# Tuning an antibody Fv against cytochrome b5

A lone arginine stands out on the largely acidic patch of helices and loops where this antibody Fv meets its target, the electron carrier cytochrome b5.

Target sequence: MSGEKKIITLAELQEHDTAKSLWIAINNHVYDITKFLDEHPGGEEVLLDQAGQRATEAFEDVGHSNEARELMKDYHIGELAKDDHEGGYEPQTSSCKLS

Starting design: VH: QVQLVQSGAEVKKPGASVKVSCKASGYTFTDPKISWVRQAPGQGLEWMGVIGAGNSAKYAQKLQGRVTMTTDTSTSTAYMELRSLRSDDTAVYYCARKIRLGGFVWGQGTTVTVSS VL: DIQMTQSPSSLSASVGDRVTITCRASEDLILALSWYQQKPGKAPKLLIYAIDKLQTGVPSRFSGSGSGTDFTLTISSLQPEDFATYYCQQSEDGTTFGQGTKLEIK

Backbone model:
């Protein structure tokens, strides 16, 4: 079990966008889901689309169950750096999307 | 919807440099990562490199030392500069953004002609 | 670097034909293999991603298949608008393209 907590930048996250090394960030937590492909064949297409990305909206829009969220905990490897957090760092789009 | 709009055509002499811009236009530009690909006349597609967040770049080995890629997140614009131009750098230069595992959306292309 | 080799380099076919184009990787790919269509003067257009997933808006006559090192793009019934150059691309380790296959009208 090498689930050490670490701080991961968006630049580092983006380096892990292939089937050989696949990370995603959901709610500012980073998950290494590379082995998810081997353990859950046929059900992983939505996750692959989020390879190397901050994927909170995409993940939540798919409607993943609480069971899926619990399963994801086994793949947790760290947290996004504060400057790369989604919720507090997307001001340019909120008012433009109002209308 | 996000579109990639590139700067206009360039004509250069051997030994000069060129800098091509690629502006993401649309409502949201959240995870900047822009690849650059070129295509010489009558030839296939050649990957040049990729530039991501924090100006983290990787370049094709053939171009290492002659190319610099940057981003400006405040303007949602990526740049590719190719230095010490040679006639065989004549090509259409494309920027592209990954939208799926293995899939890209492409800018319209920028023709760069290098002639002596 | 993973080398991508397309076959054939060019192909002549008639409207209505079933066409296959192959791509061979120098080492195994897991999933990140895609296909593009390019018409003269235009940017490449994504057709297939993740080996066999059809991009939105692409006609269902296009399909992808393969595993390991061998991959195929199939057009089940060729249409006039399908005459173009086709490229495979891997993005498992860096990014490389096949040299292209020019599909011409017979």
């Amino acid at each position: 079990m090498s689930g050490e907590k670490k701080i991961i930048t968006l630049a580092e996250l983006q380096e892990h966008d292939t089937a050989k090394s696949l990370w995603i960030a959901i709610n500012n937590h980073v998950y290494d889901i590379t082995k998810f492909l081997d353990e859950h064949p046929g059900g992983e297409e939505v996750l692959l689309d989020q390879a190397g990305q901050r994927a909170t909206e995409a993940f939540e829009d798919v409607g993943h169950s609480n069971e899926a969220r619990e399963l994801m905990k086994d793949y947790h490897i760290g947290e996004l750096a504060k400057d790369d957090h989604e919720g507090g760092y997307e001001p340019q789009t909120s008012s433009c999307k109002l209308s | 919807q996000v579109q990639l709009v590139q700067s206009g055509a360039e004509v250069k002499k051997p030994g000069a440099s060129v800098k091509v811009s690629c502006k993401a236009s649309g409502y949201t530009f959240t995870d900047p990562k822009i690849s650059w690909v070129r295509q010489a006349p009558g030839q296939g597609l050649e990957w040049m490199g990729v530039i991501g967040a924090g100006n983290s770049a990787k370049y094709a080995q053939k171009l290492q030392g002659r190319v610099t890629m940057t981003t400006d997140t405040s303007t949602s614009t990526a740049y590719m500069e190719l230095r010490s131009l040679r006639s065989d750098d004549t090509a259409v230069y494309y920027c592209a953004r990954k939208i799926r595992l293995g899939g890209f959306v492409w800018g319209q292309g920028t023709t760069v002609t290098v002639s002596s | 670097d993973i080398q991508m080799t397309q076959s054939p380099s060019s192909l002549s076919a008639s409207v209505g034909d079933r066409v296959t184009i192959t791509c061979r990787a120098s080492e195994d790919l897991i999933l990140a293999l895609s296909w593009y269509q390019q018409k003269p003067g235009k940017a490449p257009k994504l057709l297939i991603y993740a080996i066999d997933k059809l991009q939105t808006g692409v006609p269902s006559r296009f399909s992808g298949s393969g595993s390991g090192t061998d991959f195929t793009l199939t057009i089940s019934s060729l249409q006039p608008e399908d005459f173009a150059t086709y490229y495979c691309q891997q993005s498992e380790d860096g990014t490389t393209f096949g040299q292209g296959t020019k599909l011409e009208i017979k």

Every structure and outcome here is an in silico prediction, with binding judged by how a model rates the interface rather than by measurement. Each mutant is made from the running best and compared with it. Heavy and light chain residues carry the prefixes H: and L:, and residues without a prefix belong to the target. Numbering runs sequentially along each chain rather than following an antibody scheme.

## 1. H:Ala53 to Gln

H:Ala53, in CDR-H2, rests against Leu10 and Ala11 on a target helix, and its backbone hydrogen bonds to Gln14. With Gln here, predicted affinity is lower, so Ala stays. The model cannot place the mutant reliably, which leaves its contacts unknown. A longer, polar side chain may not fit where a methyl group meets the helix.

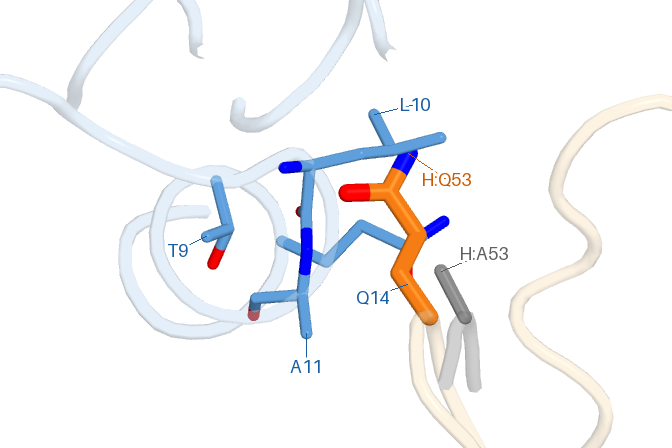
H:Ala53 to Gln, overlaid on the earlier design's pose, with the old side chain gray, the new one orange, and target residues Thr9, Leu10, Ala11 and Gln14 blue. Only one of the repeated predictions is pictured each time, with dashes for its possible hydrogen bonds; only those that persist from model to model count as bonds in the text.

## 2. H:Thr30 to Arg

In CDR-H1, H:Thr30 hydrogen bonds to Arg54 through its backbone. The Arg mutant is more likely to bind, by the model, and becomes the running best. It keeps the backbone bond and adds a salt bridge to Glu86. The long, positive side chain probably helps by reaching acidic surface beyond the range of Thr.

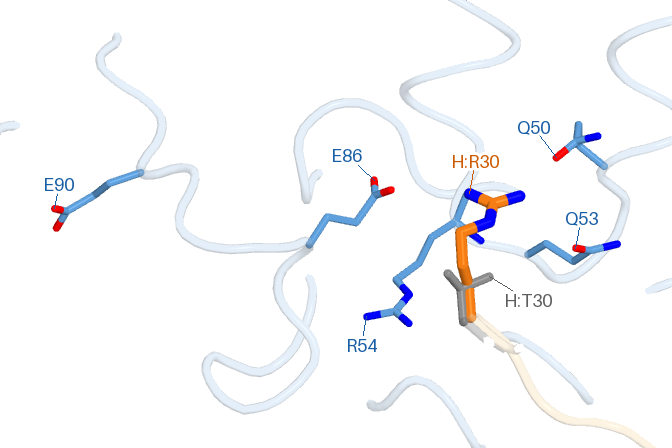
H:Thr30 to Arg, shown with Gln53, Arg54, Glu86 and Glu90.

## 3. H:Lys33 to Thr

H:Lys33 of CDR-H1 lies along Gln14, hydrogen bonds to that residue's backbone and forms a salt bridge with Asp17. Substituting Thr lowers predicted affinity, and Lys is retained. Thr manages only a hydrogen bond to Gln14, while neighbouring H:Pro32 loses its backbone bond to the same residue. Losing the charge and reach needed for Asp17 is the likely cost.

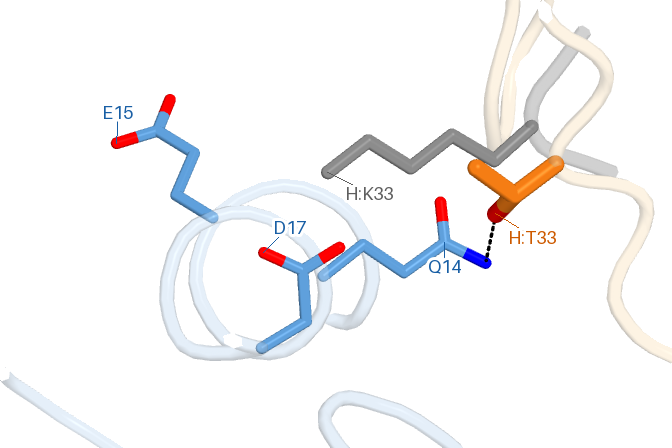
H:Lys33 to Thr beside Gln14, Glu15 and Asp17.

## 4. H:Arg97 to Gln

H:Arg97, at the base of CDR-H3, only grazes Gln53. Predicted affinity is about the same with Gln, and the substitution is not carried forward. The new side chain has no lasting contact with the target, which suggests that neither the charge nor the glancing touch contributes much.

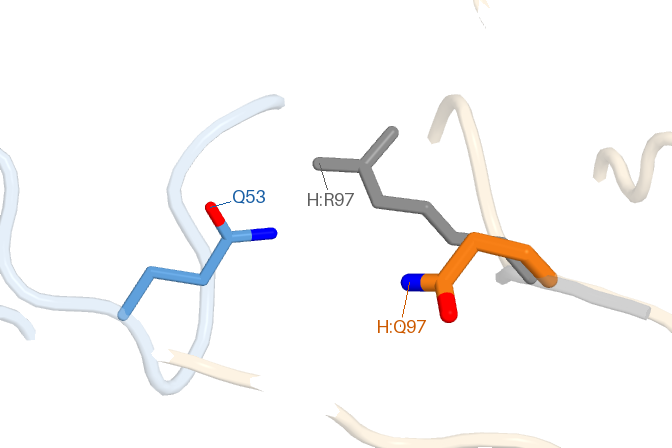
H:Arg97 to Gln near the target's Gln53.

## 5. H:Ala53 to Pro

In the running best, H:Ala53 sits against Leu10 with its backbone bonded to Gln14. Pro makes the Fv far less likely to bind, by the model, and is set aside. No dependable bound structure emerges. Proline lacks an amide hydrogen and restricts the backbone, so it could disturb the bond to Gln14. Like Gln, it may also be too bulky here.

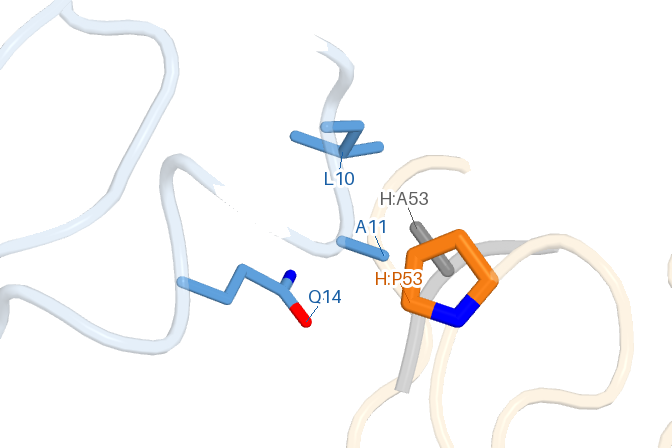
H:Ala53 to Pro, with Leu10, Ala11 and Gln14.

## 6. H:Pro32 to His

H:Pro32, in CDR-H1, meets the target through a hydrogen bond from its backbone to Gln14. Predicted affinity is higher with His, which joins H:Arg30 in the running best. The imidazole ring lies against Gln53 and hydrogen bonds to it.

Nearby contacts shift too. H:Arg30 gives up Arg54 and Glu86 for packing against Leu10, a backbone bond to Gln14 and a salt bridge with Asp84, while H:Asp31 leaves Leu10. The gain may come from the Gln53 contact, from the resettling of a loop freed of proline, or from both.

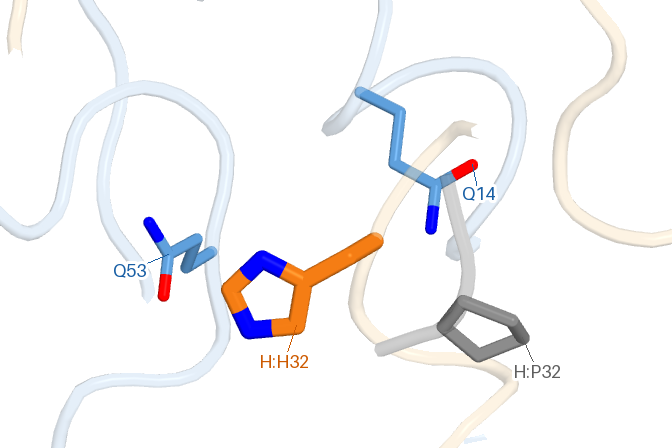
H:Pro32 to His, shown with Gln14 and Gln53.

## 7. H:Asp31 to Tyr

H:Asp31 of CDR-H1 forms a salt bridge with Arg54, the site's lone arginine, and its backbone bonds to Gln14. By the model, the Tyr mutant is less likely to bind, so Asp remains. Tyr preserves the backbone bond and leans on Leu10 and Arg54, but this packing apparently cannot make up for the lost charge pair.

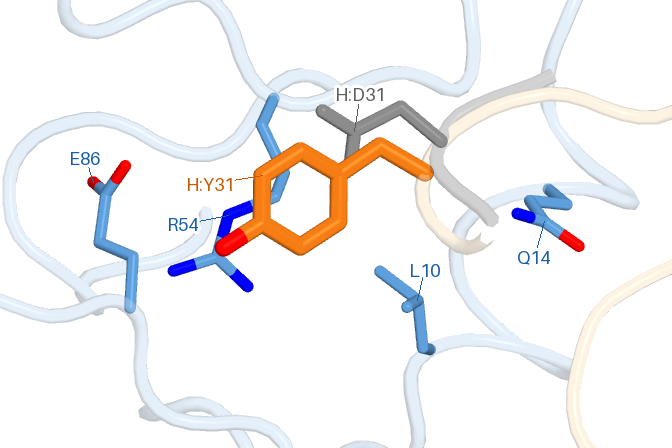
H:Asp31 to Tyr among Leu10, Gln14, Arg54 and Glu86.

## 8. H:Arg100 to Asn

From CDR-H3, H:Arg100 makes a salt bridge with Asp49 on a target helix. Asn leaves predicted affinity essentially unchanged, and the running best keeps Arg. The shorter, neutral side chain hardly reaches Asp49. This bridge seems to be worth little, as can happen when water competes well for both charges.

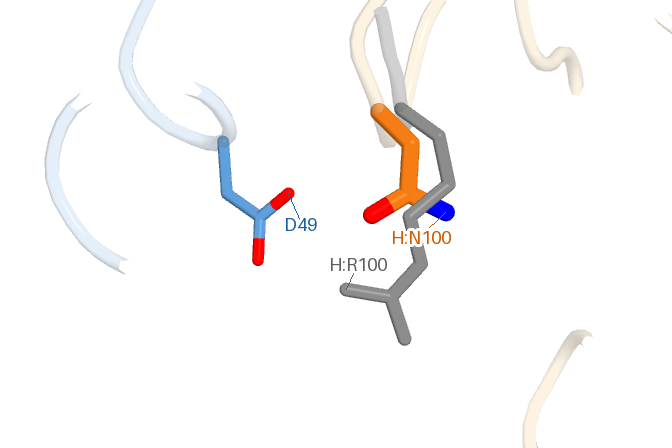
H:Arg100 to Asn opposite Asp49.

## 9. H:Lys33 to Asn

H:Lys33 still pairs with Asp17, lies along Gln14 and bonds to the Gln14 backbone. Predicted affinity is far lower with Asn, and the mutant is dropped. Asn holds the hydrogen bond but loses the packing and the salt bridge.

The light chain gains salt bridges from L:Glu27 to Lys20 and from L:Lys53 to Glu45, plus a bond from the L:Glu92 backbone to Thr18, yet these do not compensate. Together, the Thr and Asn mutants suggest a need for a long, positive side chain here.

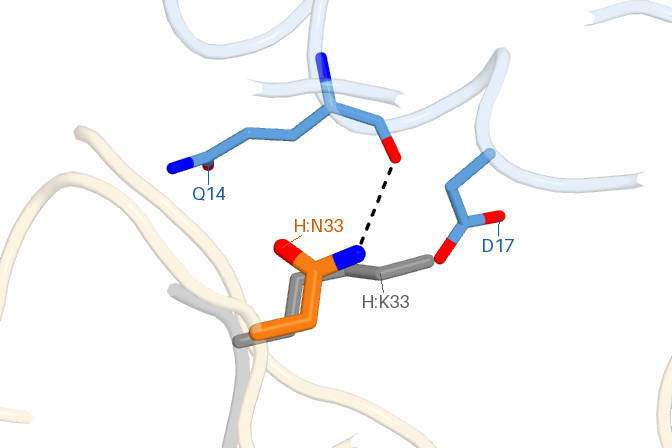
H:Lys33 to Asn, with Gln14 and Asp17.

## 10. H:Asp31 to His

This substitution replaces the H:Asp31 carboxylate, which pairs with Arg54, with an imidazole. The mutant is far less likely to bind, by the model, and Asp is kept. His touches Arg54, hydrogen bonds to it and retains the backbone bond to Gln14. As with Tyr, the missing negative charge is the probable cause, though the contacts do not clearly explain why His costs more.

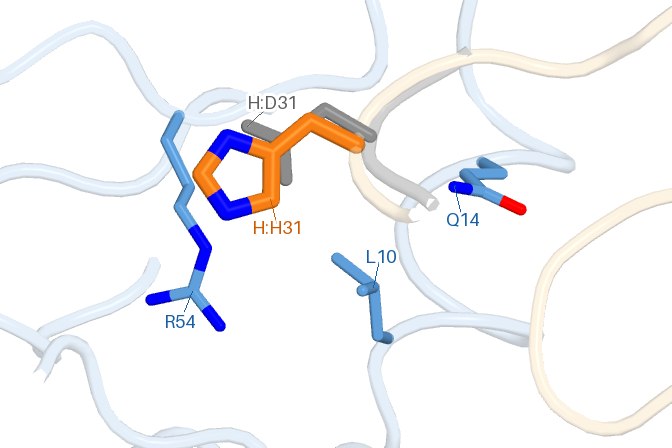
H:Asp31 to His beside Leu10, Gln14 and Arg54.

## 11. H:Arg30 to Thr

H:Arg30 now lies against Leu10, pairs with Asp84 and hydrogen bonds to the backbone of Asp83, while its own backbone bonds to Gln14. It also sits near the like charge of Arg54. Restoring Thr, with H:His32 present, gives lower predicted affinity, so Arg stays. Thr keeps the Gln14 bond and hydrogen bonds to Arg54, but loses Leu10, Asp83 and Asp84. Those contacts appear to outweigh any repulsion between the arginines.

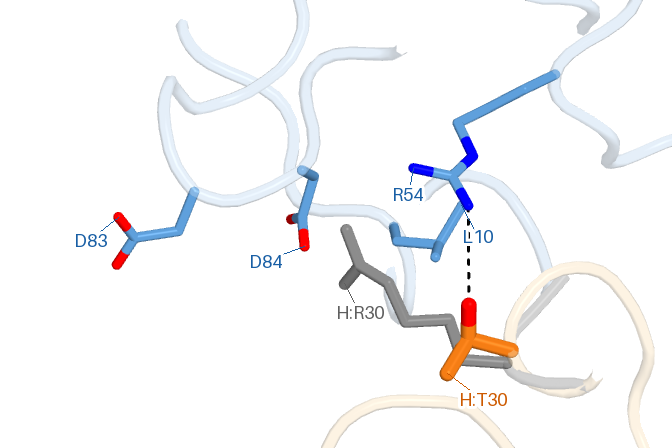
H:Arg30 to Thr, shown with Leu10, Arg54, Asp83 and Asp84.

## 12. L:Ile30 to Leu

L:Ile30, in CDR-L1, rests on Ala19 and Lys20 in a target loop. The model finds the Leu mutant about as likely to bind, and Ile is retained. Leu covers the same residues, and L:Glu92 comes into contact with Lys20. Either aliphatic shape seems to suit this surface.

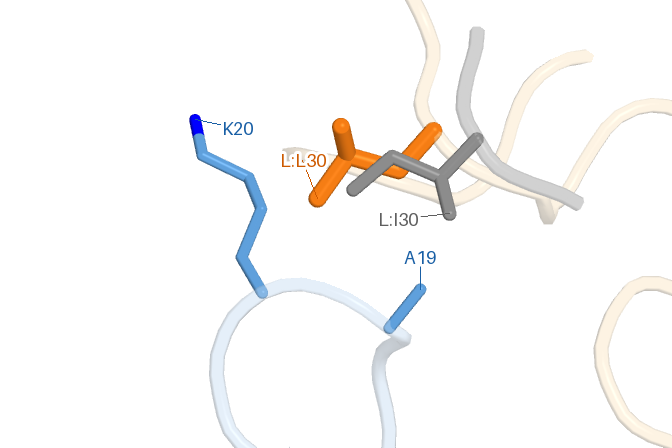
L:Ile30 to Leu next to Ala19 and Lys20.

## 13. H:Arg100 to Lys

Here the salt bridge partner of Asp49, H:Arg100, is exchanged for a shorter residue of the same charge. Predicted affinity hardly moves, and the running best stands. Lys makes only marginal contact with Asp49. Since both Asn and Lys give up the bridge without a clear penalty, it is probably dispensable.

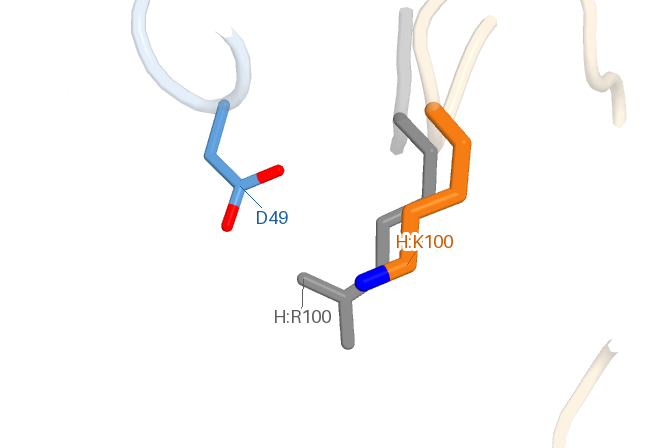
H:Arg100 to Lys, with Asp49.

## 14. H:Thr28 to Tyr

H:Thr28, early in CDR-H1, just brushes Arg54. With Tyr, the Fv is neither more nor less likely to bind, by the model, and the substitution is not adopted. The ring finds no stable partner on the target, so this position probably lies at the fringe of the interface.

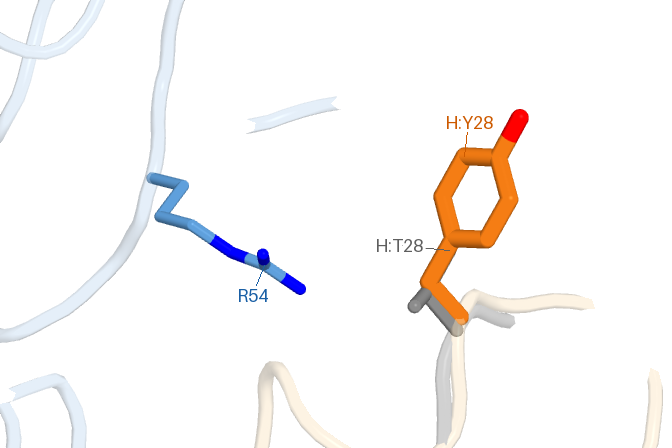
H:Thr28 to Tyr near Arg54.

## 15. L:Leu31 to Tyr

In the running best, L:Leu31 of CDR-L1 touches Ala19 and Leu48 only lightly. Tyr gives much the same predicted affinity, so Leu remains. The larger ring does settle more fully against both residues. The contacts do not explain why this brings no gain, though burying a polar hydroxyl could offset the extra packing.

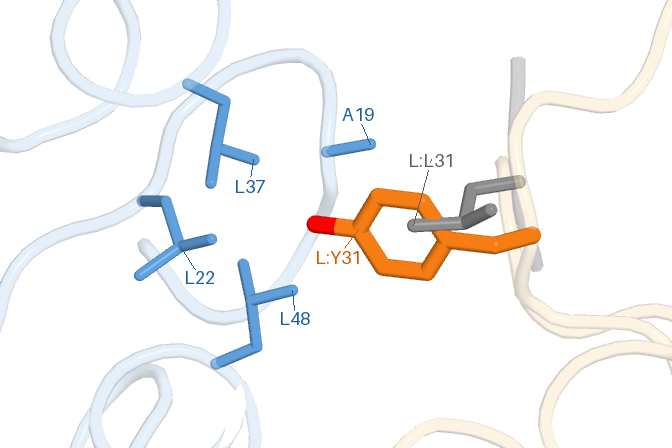
L:Leu31 to Tyr among Ala19, Leu22, Leu37 and Leu48.

## 16. L:Ala32 to Asp

L:Ala32, also in CDR-L1, has no persistent contact with the target. Asp raises predicted affinity and is carried into the running best. It fits against Thr18 and hydrogen bonds to the backbone of Ala19, while L:Glu92 of CDR-L3 comes to rest on Lys20.

A short carboxylate is a good acceptor for a backbone amide, which may be why an acid helps even on this acidic target. The L:Glu92 contact also appears in mutant 12 without benefit, so the contacts of Asp itself are the likelier cause.

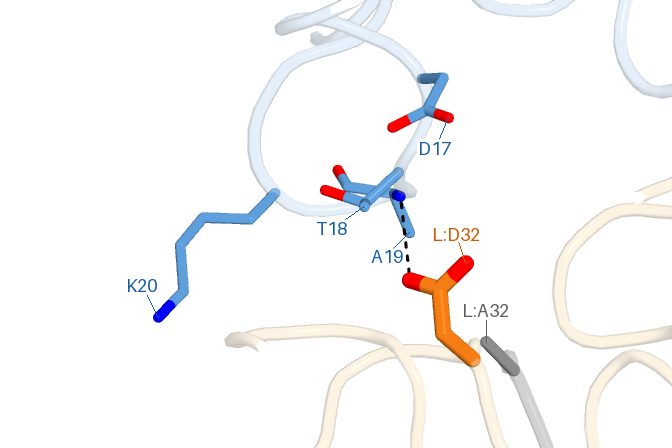
L:Ala32 to Asp alongside Asp17, Thr18, Ala19 and Lys20.

## 17. H:Ile99 to Ala

H:Ile99, in CDR-H3, makes faint contact with Asp49. Trimming it to Ala leaves predicted affinity about level, and Ile is kept. Ala skims Asp49 in much the same way, suggesting that the bulk of Ile does little for the interface.

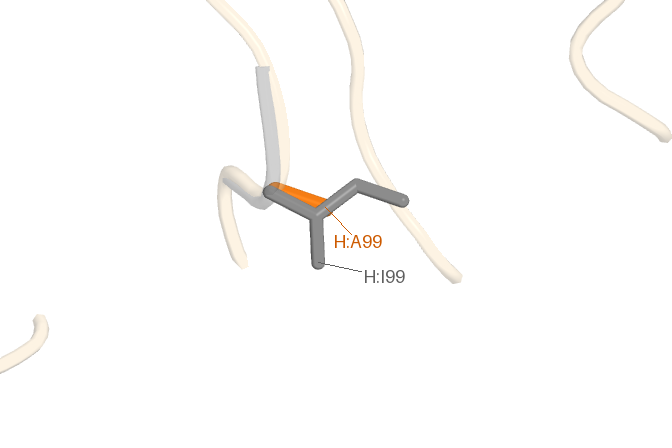
H:Ile99 to Ala, with no target residue close enough to be drawn.

## The final design

The overall best is mutant 16, which combines H:Thr30 to Arg, H:Pro32 to His and L:Ala32 to Asp. Its predicted affinity is far higher than that of the starting design, and the model is confident in its interface.

Final sequence: VH: QVQLVQSGAEVKKPGASVKVSCKASGYTFRDHKISWVRQAPGQGLEWMGVIGAGNSAKYAQKLQGRVTMTTDTSTSTAYMELRSLRSDDTAVYYCARKIRLGGFVWGQGTTVTVSS VL: DIQMTQSPSSLSASVGDRVTITCRASEDLILDLSWYQQKPGKAPKLLIYAIDKLQTGVPSRFSGSGSGTDFTLTISSLQPEDFATYYCQQSEDGTTFGQGTKLEIK

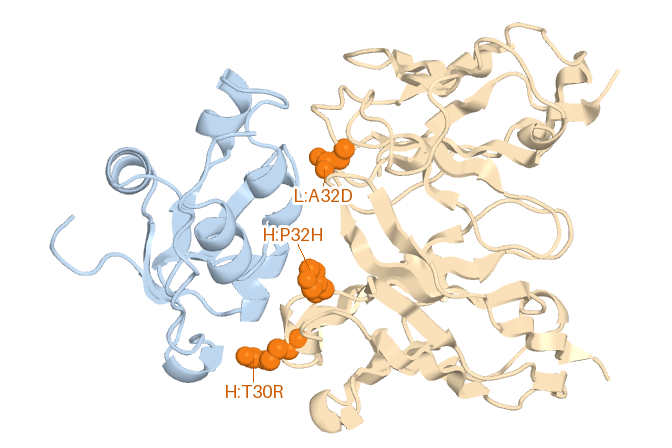
The whole final complex, with the target pale blue, the binder pale orange and the side chains that differ from the start as orange spheres.

## What this target wants from a binder

The predictions favor an interface built around CDR-H1, with charges matched to individual target residues. H:Lys33 supplies a long, positive side chain for Gln14 and Asp17, and H:Asp31 supplies a carboxylate for Arg54. H:Arg30 has the length and charge to meet Leu10 and Asp84, and H:His32 offers Gln53 a ring that can hydrogen bond. Beyond this loop, the model prefers small H:Ala53 against the Leu10 helix and a short hydrogen bond acceptor, L:Asp32, at the Ala19 backbone.

The changes to avoid, by these predictions, are shortening and neutralizing H:Lys33 or H:Arg30, trading the charge of H:Asp31 for aromatic packing, and putting a larger or backbone-restricting residue in place of H:Ala53. The substitutions tried at H:Thr28, H:Arg97, H:Ile99, H:Arg100, L:Ile30 and L:Leu31 make little predicted difference. Salt bridges therefore need to be judged individually: the model tolerates losing the one to Asp49, but favors keeping those from CDR-H1 to Asp17, Arg54 and Asp84.